User: The target is cyclin-dependent kinases regulatory subunit 1 from Oryza.

Target sequence: MGQIQYSEKYFDDTYEYRHVVLPPEVAKLLPKNRLLSENEWRAIGVQQSRGWVHYAIHRPEPHIMLFRRPLNFQQQQEAAAAAAAQMLPK

Starting nanobody, numbered sequentially along the chain: EVQLVESGGGQVETGGSLRLSCQASGSWSSILVIAWFRQRPGKEREFVATILVSGDYTTYGSSVKGRFTISRDNAKSTVYLQMNSLKPEDTAVYYCYALLPSSESWGQGTQVTVSS

This is the structural model for those sequences.
């Protein structure tokens, strides 16, 4: 049984980033050349806290989804999402 | 093109069970995934569970794992959500959702109310 793998975060001056590696049975669900909305990537099983945006397509390895969110987003949302996000990657 | 119709919502006591159904009309074979989302009073819509239309992949939100089971019957073009050990915080409008290669579709929602 394949599981979705979540990378450690990495950063630039503006954003925090993460990539997510999909198992084959989920990867075949990815629409080609289309960025997914939050509802869409949650529907294929990606589970992470709010604010992450599927911002780019990694064409050499399309089963790897590229996410980012603003650096200060976590501070703004921490209290509202803490209970719901305990089991989710931060 | 797919249209989704939920059924099975209602009122139940804490600890009780309900089974939701989501029947798809149109191109069942074009659906990649059926999922359930819910919107609790005063909250944003949240993920509940998902199932592949062809395959053995399911996943659940952390608040429902172990209590809810998603399943499908391809012959009936239907996905089910069996909800056990219900709690007042499970009170919400439950929405069926379909992901297709180029589009998405939402059901109208069915109300689930869990009384204490």
């Amino acid at each position: 049984m394949g599981q979705i793998q979540y990378s450690e975060k990495y950063f630039d001056d503006t954003y925090e980033y993460r990539h997510v590696v999909l198992p084959p049975e989920v990867a075949k669900l990815l629409p080609k050349n289309r960025l997914l909305s939050e509802n869409e990537w949650r529907a294929i099983g990606v589970q992470q806290s709010r604010g992450w945006v599927h911002y780019a397509i990694h064409r050499p390895e399309p089963h790897i989804m590229l996410f980012r969110r603003p650096l200060n987003f976590q501070q703004q949302q921490e209290a509202a999402a803490a209970a719901a996000a305990q089991m989710l990657p931060k | 093109e797919v249209q989704l119709v939920e059924s099975g919502g209602g009122q139940v006591e804490t600890g009780g069970s309900l089974r939701l159904s989501c029947q798809a009309s149109g191109s069942w074979s074009s659906i990649l995934v059926i999922a359930w989302f819910r919107q609790r009073p005063g909250k944003e819509r949240e993920f509940v569970a998902t199932i592949l239309v062809s395959g053995d992949y399911t996943t659940y939100g952390s608040s429902v794992k172990g209590r809810f089971t998603i399943s499908r019957d391809n012959a009936k073009s239907t996905v089910y959500l069996q909800m056990n050990s219900l709690k007042p915080e499970d009170t919400a409008v439950y929405y069926c959702y379909a992901l297709l290669p180029s589009s998405e579709s939402w059901g109208q929602g069915t109300q689930v109310t869990v009384s204490s």

Reply: Every structure and binding outcome here is a prediction from computer modelling, not a measurement.

User: Do the binder replacements P101→G + S103→Y improve predicted binding?

Reply: No, they make it far worse. Both original CDR3 residues only graze the target near R34, yet this design has no reliable pose. Glycine may loosen the loop or tyrosine may crowd it; their effects can't be separated.

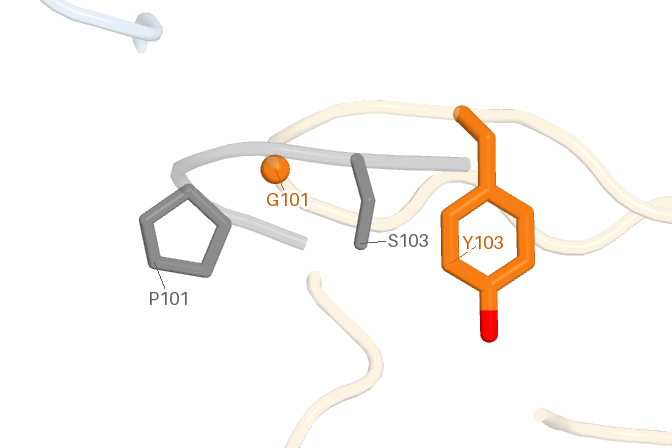
P101→G + S103→Y, with no target residue near enough to draw; close-ups show old side chains in gray, new ones in orange and target residues in blue. The close-ups each come from a single predicted structure, whose polar contacts are dashed; the text follows the consensus of the predictions, so the two can differ.

User: Does P101→Q improve predicted binding, or is it a liability?

Reply: It improves binding. Proline only brushes target P31 and R34, whereas glutamine packs against P31 and forms a backbone hydrogen bond to R34. Binder L99 also gains contact with P31, and L100 bonds to R34 through its backbone, suggesting the whole loop settles closer. This becomes the running best.

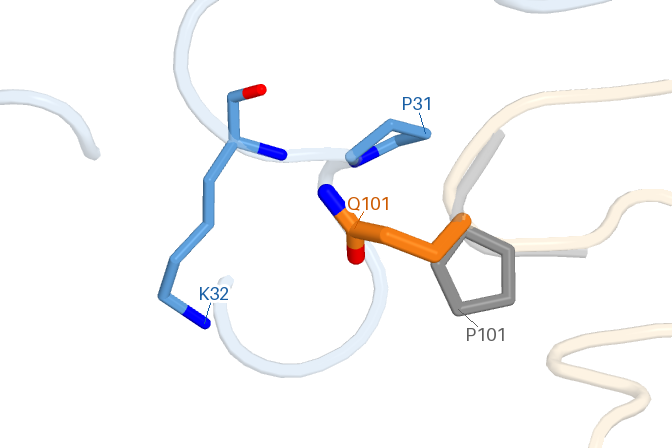
P101→Q beside target P31 and K32.

User: Is predicted binding lost with L52→F + S102→D?

Reply: No, it's gained. In CDR2, leucine touches only target L29, while the larger phenylalanine spans a hydrophobic patch of V26, L29 and I44. Position 102 stays at the margin of target R34, and binder T59 loses its hydrogen bond to target Q47. The ring is the likelier contributor, though it isn't tested alone. Both replacements join the running best.

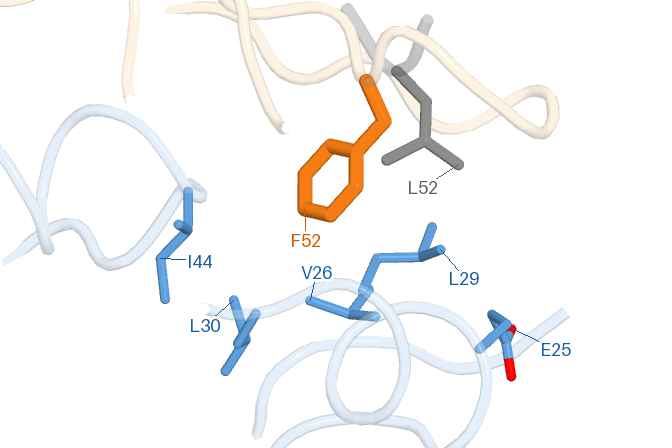
L52→F among target V26, L29, L30 and I44.

User: Is the A35→F design predicted to be an improvement on the running best?

Reply: No, a large step backward. Binder A35, in CDR1, rests against A43 on a target helix. With phenylalanine no dependable pose emerges, probably because this close fit leaves no room for a ring.

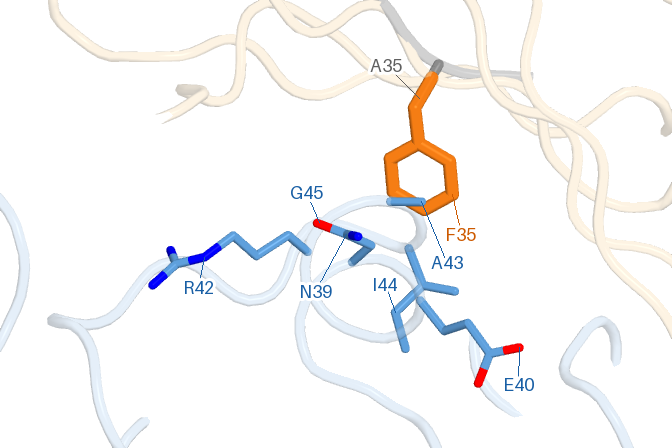
A35→F laid onto the earlier pose, near target N39, R42 and A43.

User: Hypothetically, would Q101→P make this binder worse or better?

Reply: Worse, by prediction. In the running best, glutamine packs against target P31 and K32 and hydrogen-bonds to the K32 backbone. Proline keeps only the backbone bond to target R34, which supports a role for the glutamine side chain itself.

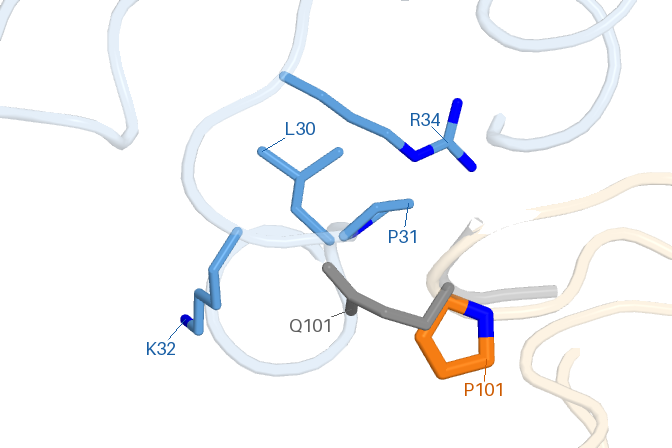
Q101→P beside target P31, K32 and R34.

User: Does Y97→W improve predicted binding?

Reply: No, it makes binding much worse. This CDR3 tyrosine lies against target N39, E40 and A43, and the tryptophan design cannot be placed with confidence. Both are aromatic, but the wider double ring may not fit against the helix.

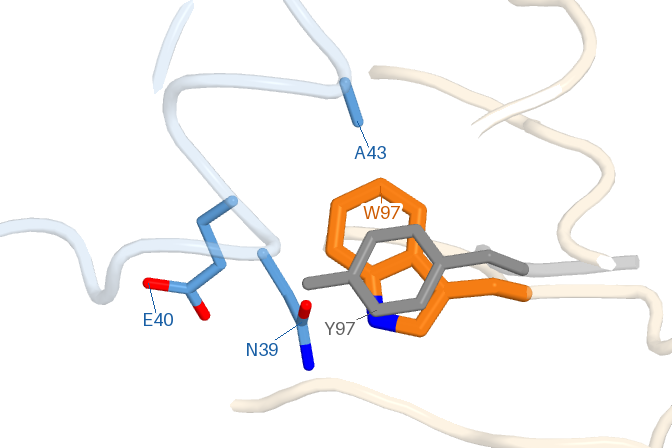
Y97→W near target N39, E40 and A43.

User: Does A35→E + F52→V help predicted binding, or is it a liability?

Reply: It's a serious liability, leaving no trustworthy pose. Glutamate would put a charge where alanine meets target A43, and valine is probably too short to cover target V26, L29 and I44. Either could be responsible.

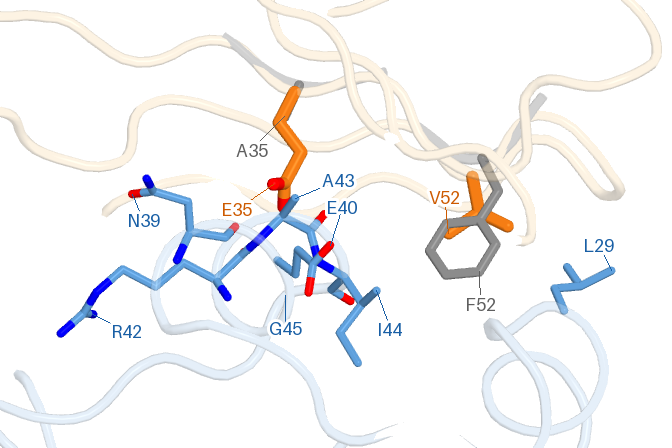
A35→E + F52→V laid onto the earlier pose, near target L29, A43 and I44.

User: Is binding lost with S54→F + S103→W?

Reply: Yes, predicted binding declines sharply. CDR2 position 54 skims target L29 before and after. Serine 103 grazes target R34 and E40, and tryptophan grazes only R34. Neither ring finds useful packing, but these contacts don't explain so large a drop.

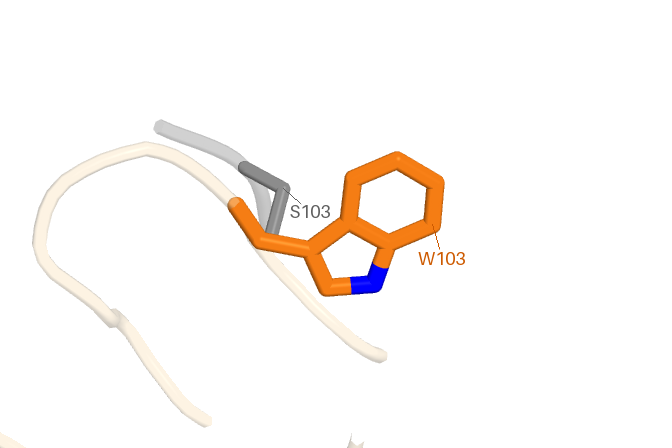
S103→W, with no target residue close enough to draw.

User: Is F52→L + E104→Q predicted to improve on the running best?

Reply: No, it's a big step backward. Binder E104, in CDR3, sits near the like charge of target E40. Glutamine removes that repulsion but makes only glancing contact with target S37 and E40. Meanwhile leucine keeps target L29 and gives up V26 and I44, which plausibly outweighs any relief.

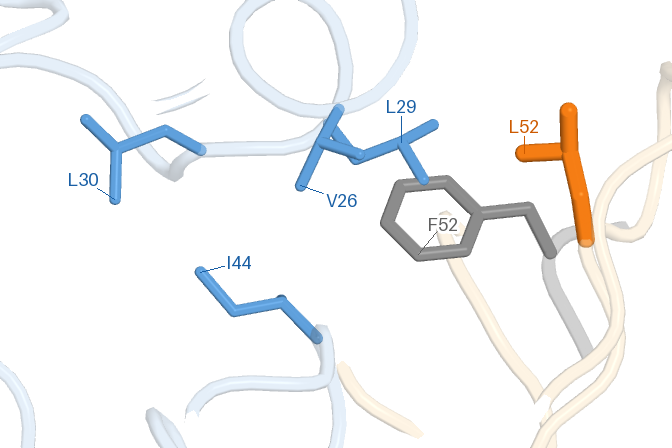
F52→L among target V26, L29, L30 and I44.

User: Would F52→L + E104→H make the binder worse or better?

Reply: Much worse, in the model. Histidine turns the repulsion into a hydrogen bond with target E40, but leucine again reaches only target L29. The shared loss of phenylalanine is the natural suspect in both designs; the value of changing 104 alone remains unknown.

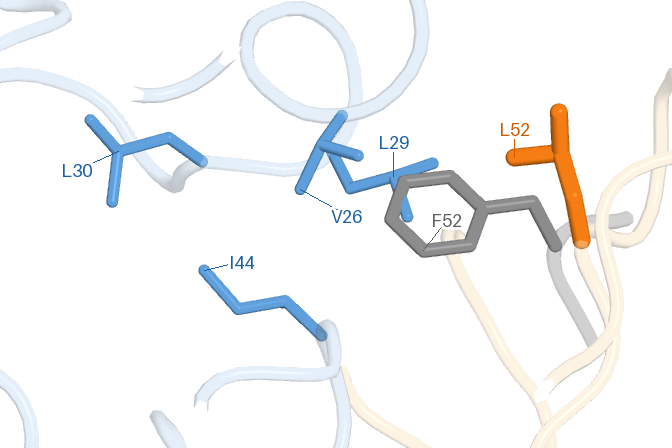
F52→L in this design, with target V26, L29, L30 and I44.

User: Does V33→Y improve predicted binding?

Reply: No, it makes it far worse. Like binder A35, this CDR1 valine sits against target A43. Tyrosine leaves the pose uncertain, again suggesting too little space for an aromatic ring.

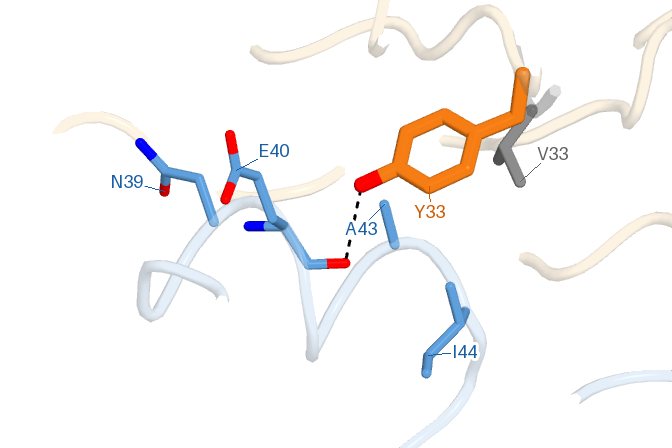
V33→Y near target E40, A43 and I44.

User: Is L32→N an improvement or a liability?

Reply: It's a predicted liability. This CDR1 leucine packs against target P31. Asparagine trades that for a hydrogen bond to the backbone of target L29, and binder F52 loses touch with target I44. The polar bond apparently can't repay the lost nonpolar contact.

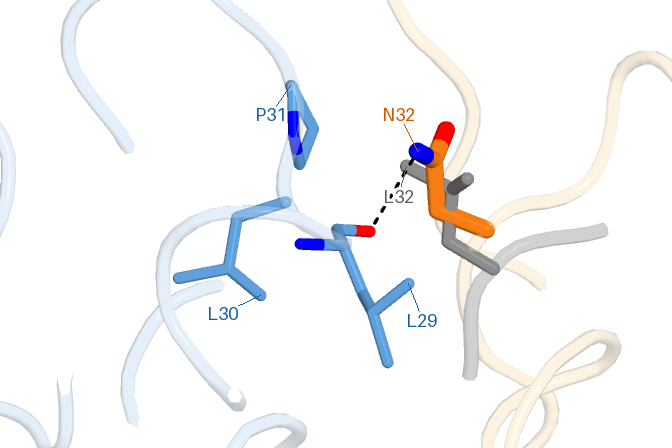
L32→N beside target L29, L30 and P31.

User: Is predicted binding lost with L32→Y?

Reply: No, it's preserved at about the same level. Tyrosine keeps target P31 and adds L29 and L30, while binder F52 exchanges target I44 for L30. The gains and loss may cancel, and the running best keeps leucine.

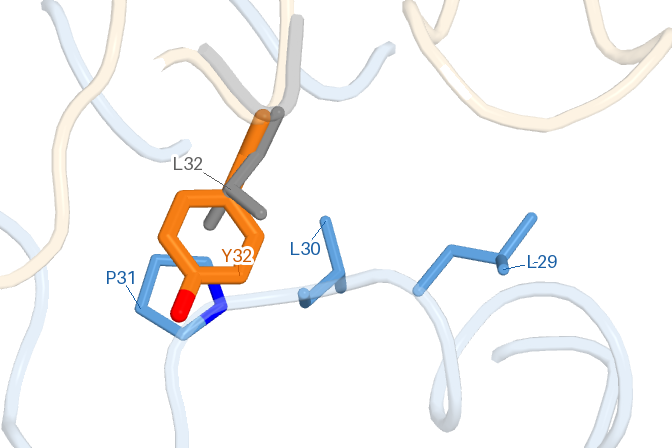
L32→Y beside target L29, L30 and P31.

User: Is Y57→Q + L99→F predicted to beat the running best?

Reply: No, it falls far behind, with no convincing pose. Y57 in CDR2 covers target V26, and L99 in CDR3 fits against target P31 and E40. Losing the first ring could remove packing and adding the second could cause crowding, but neither is tested alone.

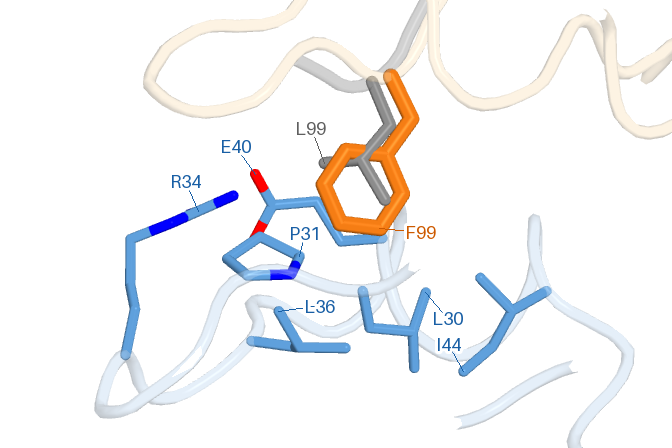
L99→F near target P31, R34 and E40.

User: Would L32→K make the binder worse or better?

Reply: Worse, as modelled. Lysine keeps contact with target P31, and both it and binder F52 pick up target L30, so the contacts alone don't explain the decline. Taken with asparagine and tyrosine, it suggests that this nonpolar spot disfavors strongly polar or charged groups.

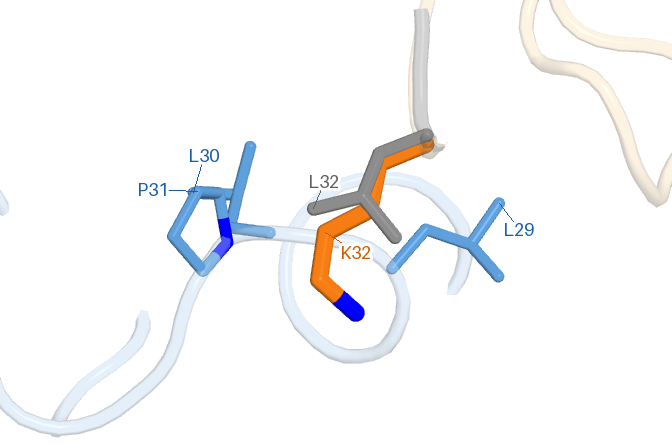
L32→K beside target L29, L30 and P31.

User: Does T59→Y improve predicted binding?

Reply: Yes. In the running best, this CDR2 threonine hardly reaches target G45 and Q47. The longer tyrosine packs against target I4 and G45 and hydrogen-bonds to the backbone of G2. Binder F52 also gains target L30, and Y57 gains E25 and L29, so CDR2 seems to seat more fully. This is the new running best.

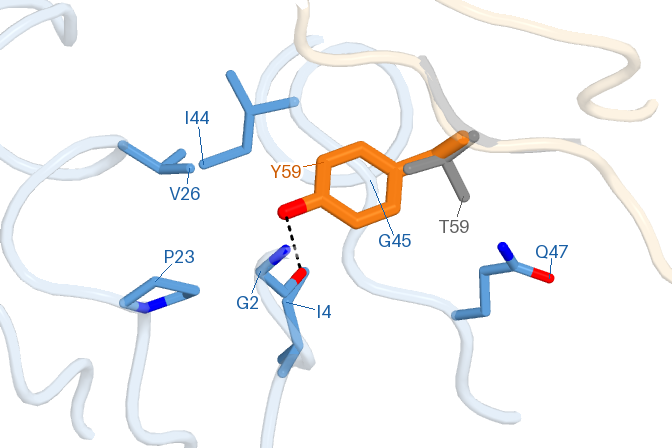
T59→Y near target G2, I4, G45 and Q47.

User: Does S54→K help predicted binding, or is it a liability?

Reply: Neither; it's roughly neutral. Lysine, like serine, only brushes target L29, so its charge probably faces solvent. Serine stays.

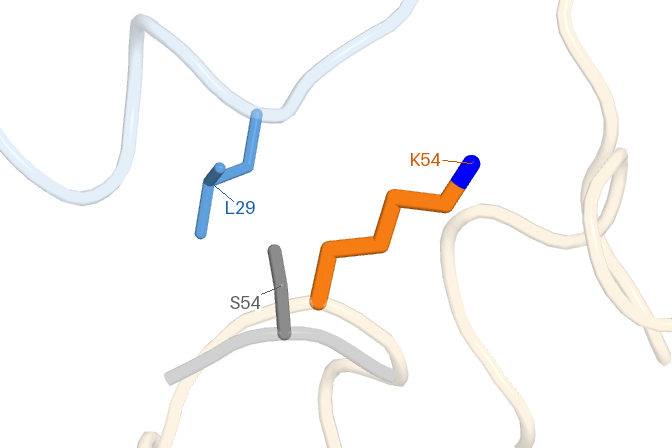
S54→K beside target L29.

User: Is predicted binding lost with S54→R?

Reply: No, it's about the same. Arginine also just skims target L29. Binder Y59 loses its hydrogen bond to target G2 at little apparent cost, hinting that its packing matters more. The running best is unchanged.

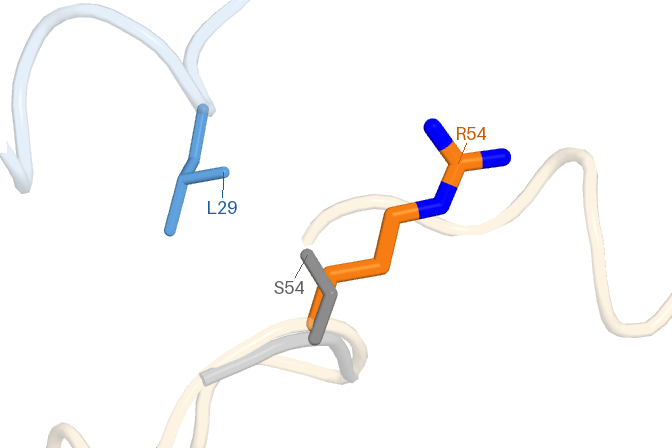
S54→R beside target L29.

User: Which design is best overall?

Reply: The one carrying L52→F + T59→Y + P101→Q + S102→D. It has a confidently modelled interface and is predicted to bind far better than the start.

Its sequence: EVQLVESGGGQVETGGSLRLSCQASGSWSSILVIAWFRQRPGKEREFVATIFVSGDYTYYGSSVKGRFTISRDNAKSTVYLQMNSLKPEDTAVYYCYALLQDSESWGQGTQVTVSS

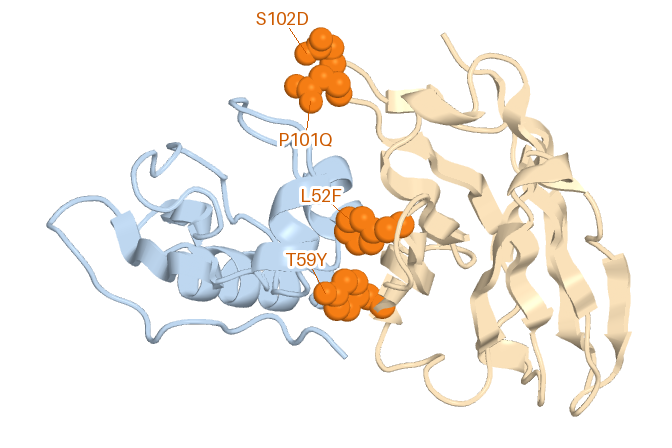
The final complex, with the target pale blue, the binder pale orange and side chains that differ from the start as orange spheres.

User: What does this target want from a binder?

Reply: The predictions favor aromatic coverage from CDR2: binder F52 on target V26, L29, L30 and I44, Y57 on E25, V26 and L29, and Y59 reaching I4 and G45. Around target P31, they favor leucine or tyrosine at binder 32, and glutamine at 101, which can hydrogen-bond to the target backbone. Binder L99 packs there too.

Against target A43, they favor keeping the compact binder V33 and A35, with Y97 alongside. The framework also makes contacts, though no replacement tests them: binder F37, F47 and W106 pack along the helix bearing target N39 and R42, and binder E44 forms a salt bridge with target R50.

The predictions argue against added bulk at binder 33, 35 and 97, asparagine or lysine at 32, and proline at 101. Every design that shrinks F52 or puts an aromatic at 103 also fares much worse, though always with a second replacement. Position 54 tolerates a positive charge but gains nothing from it.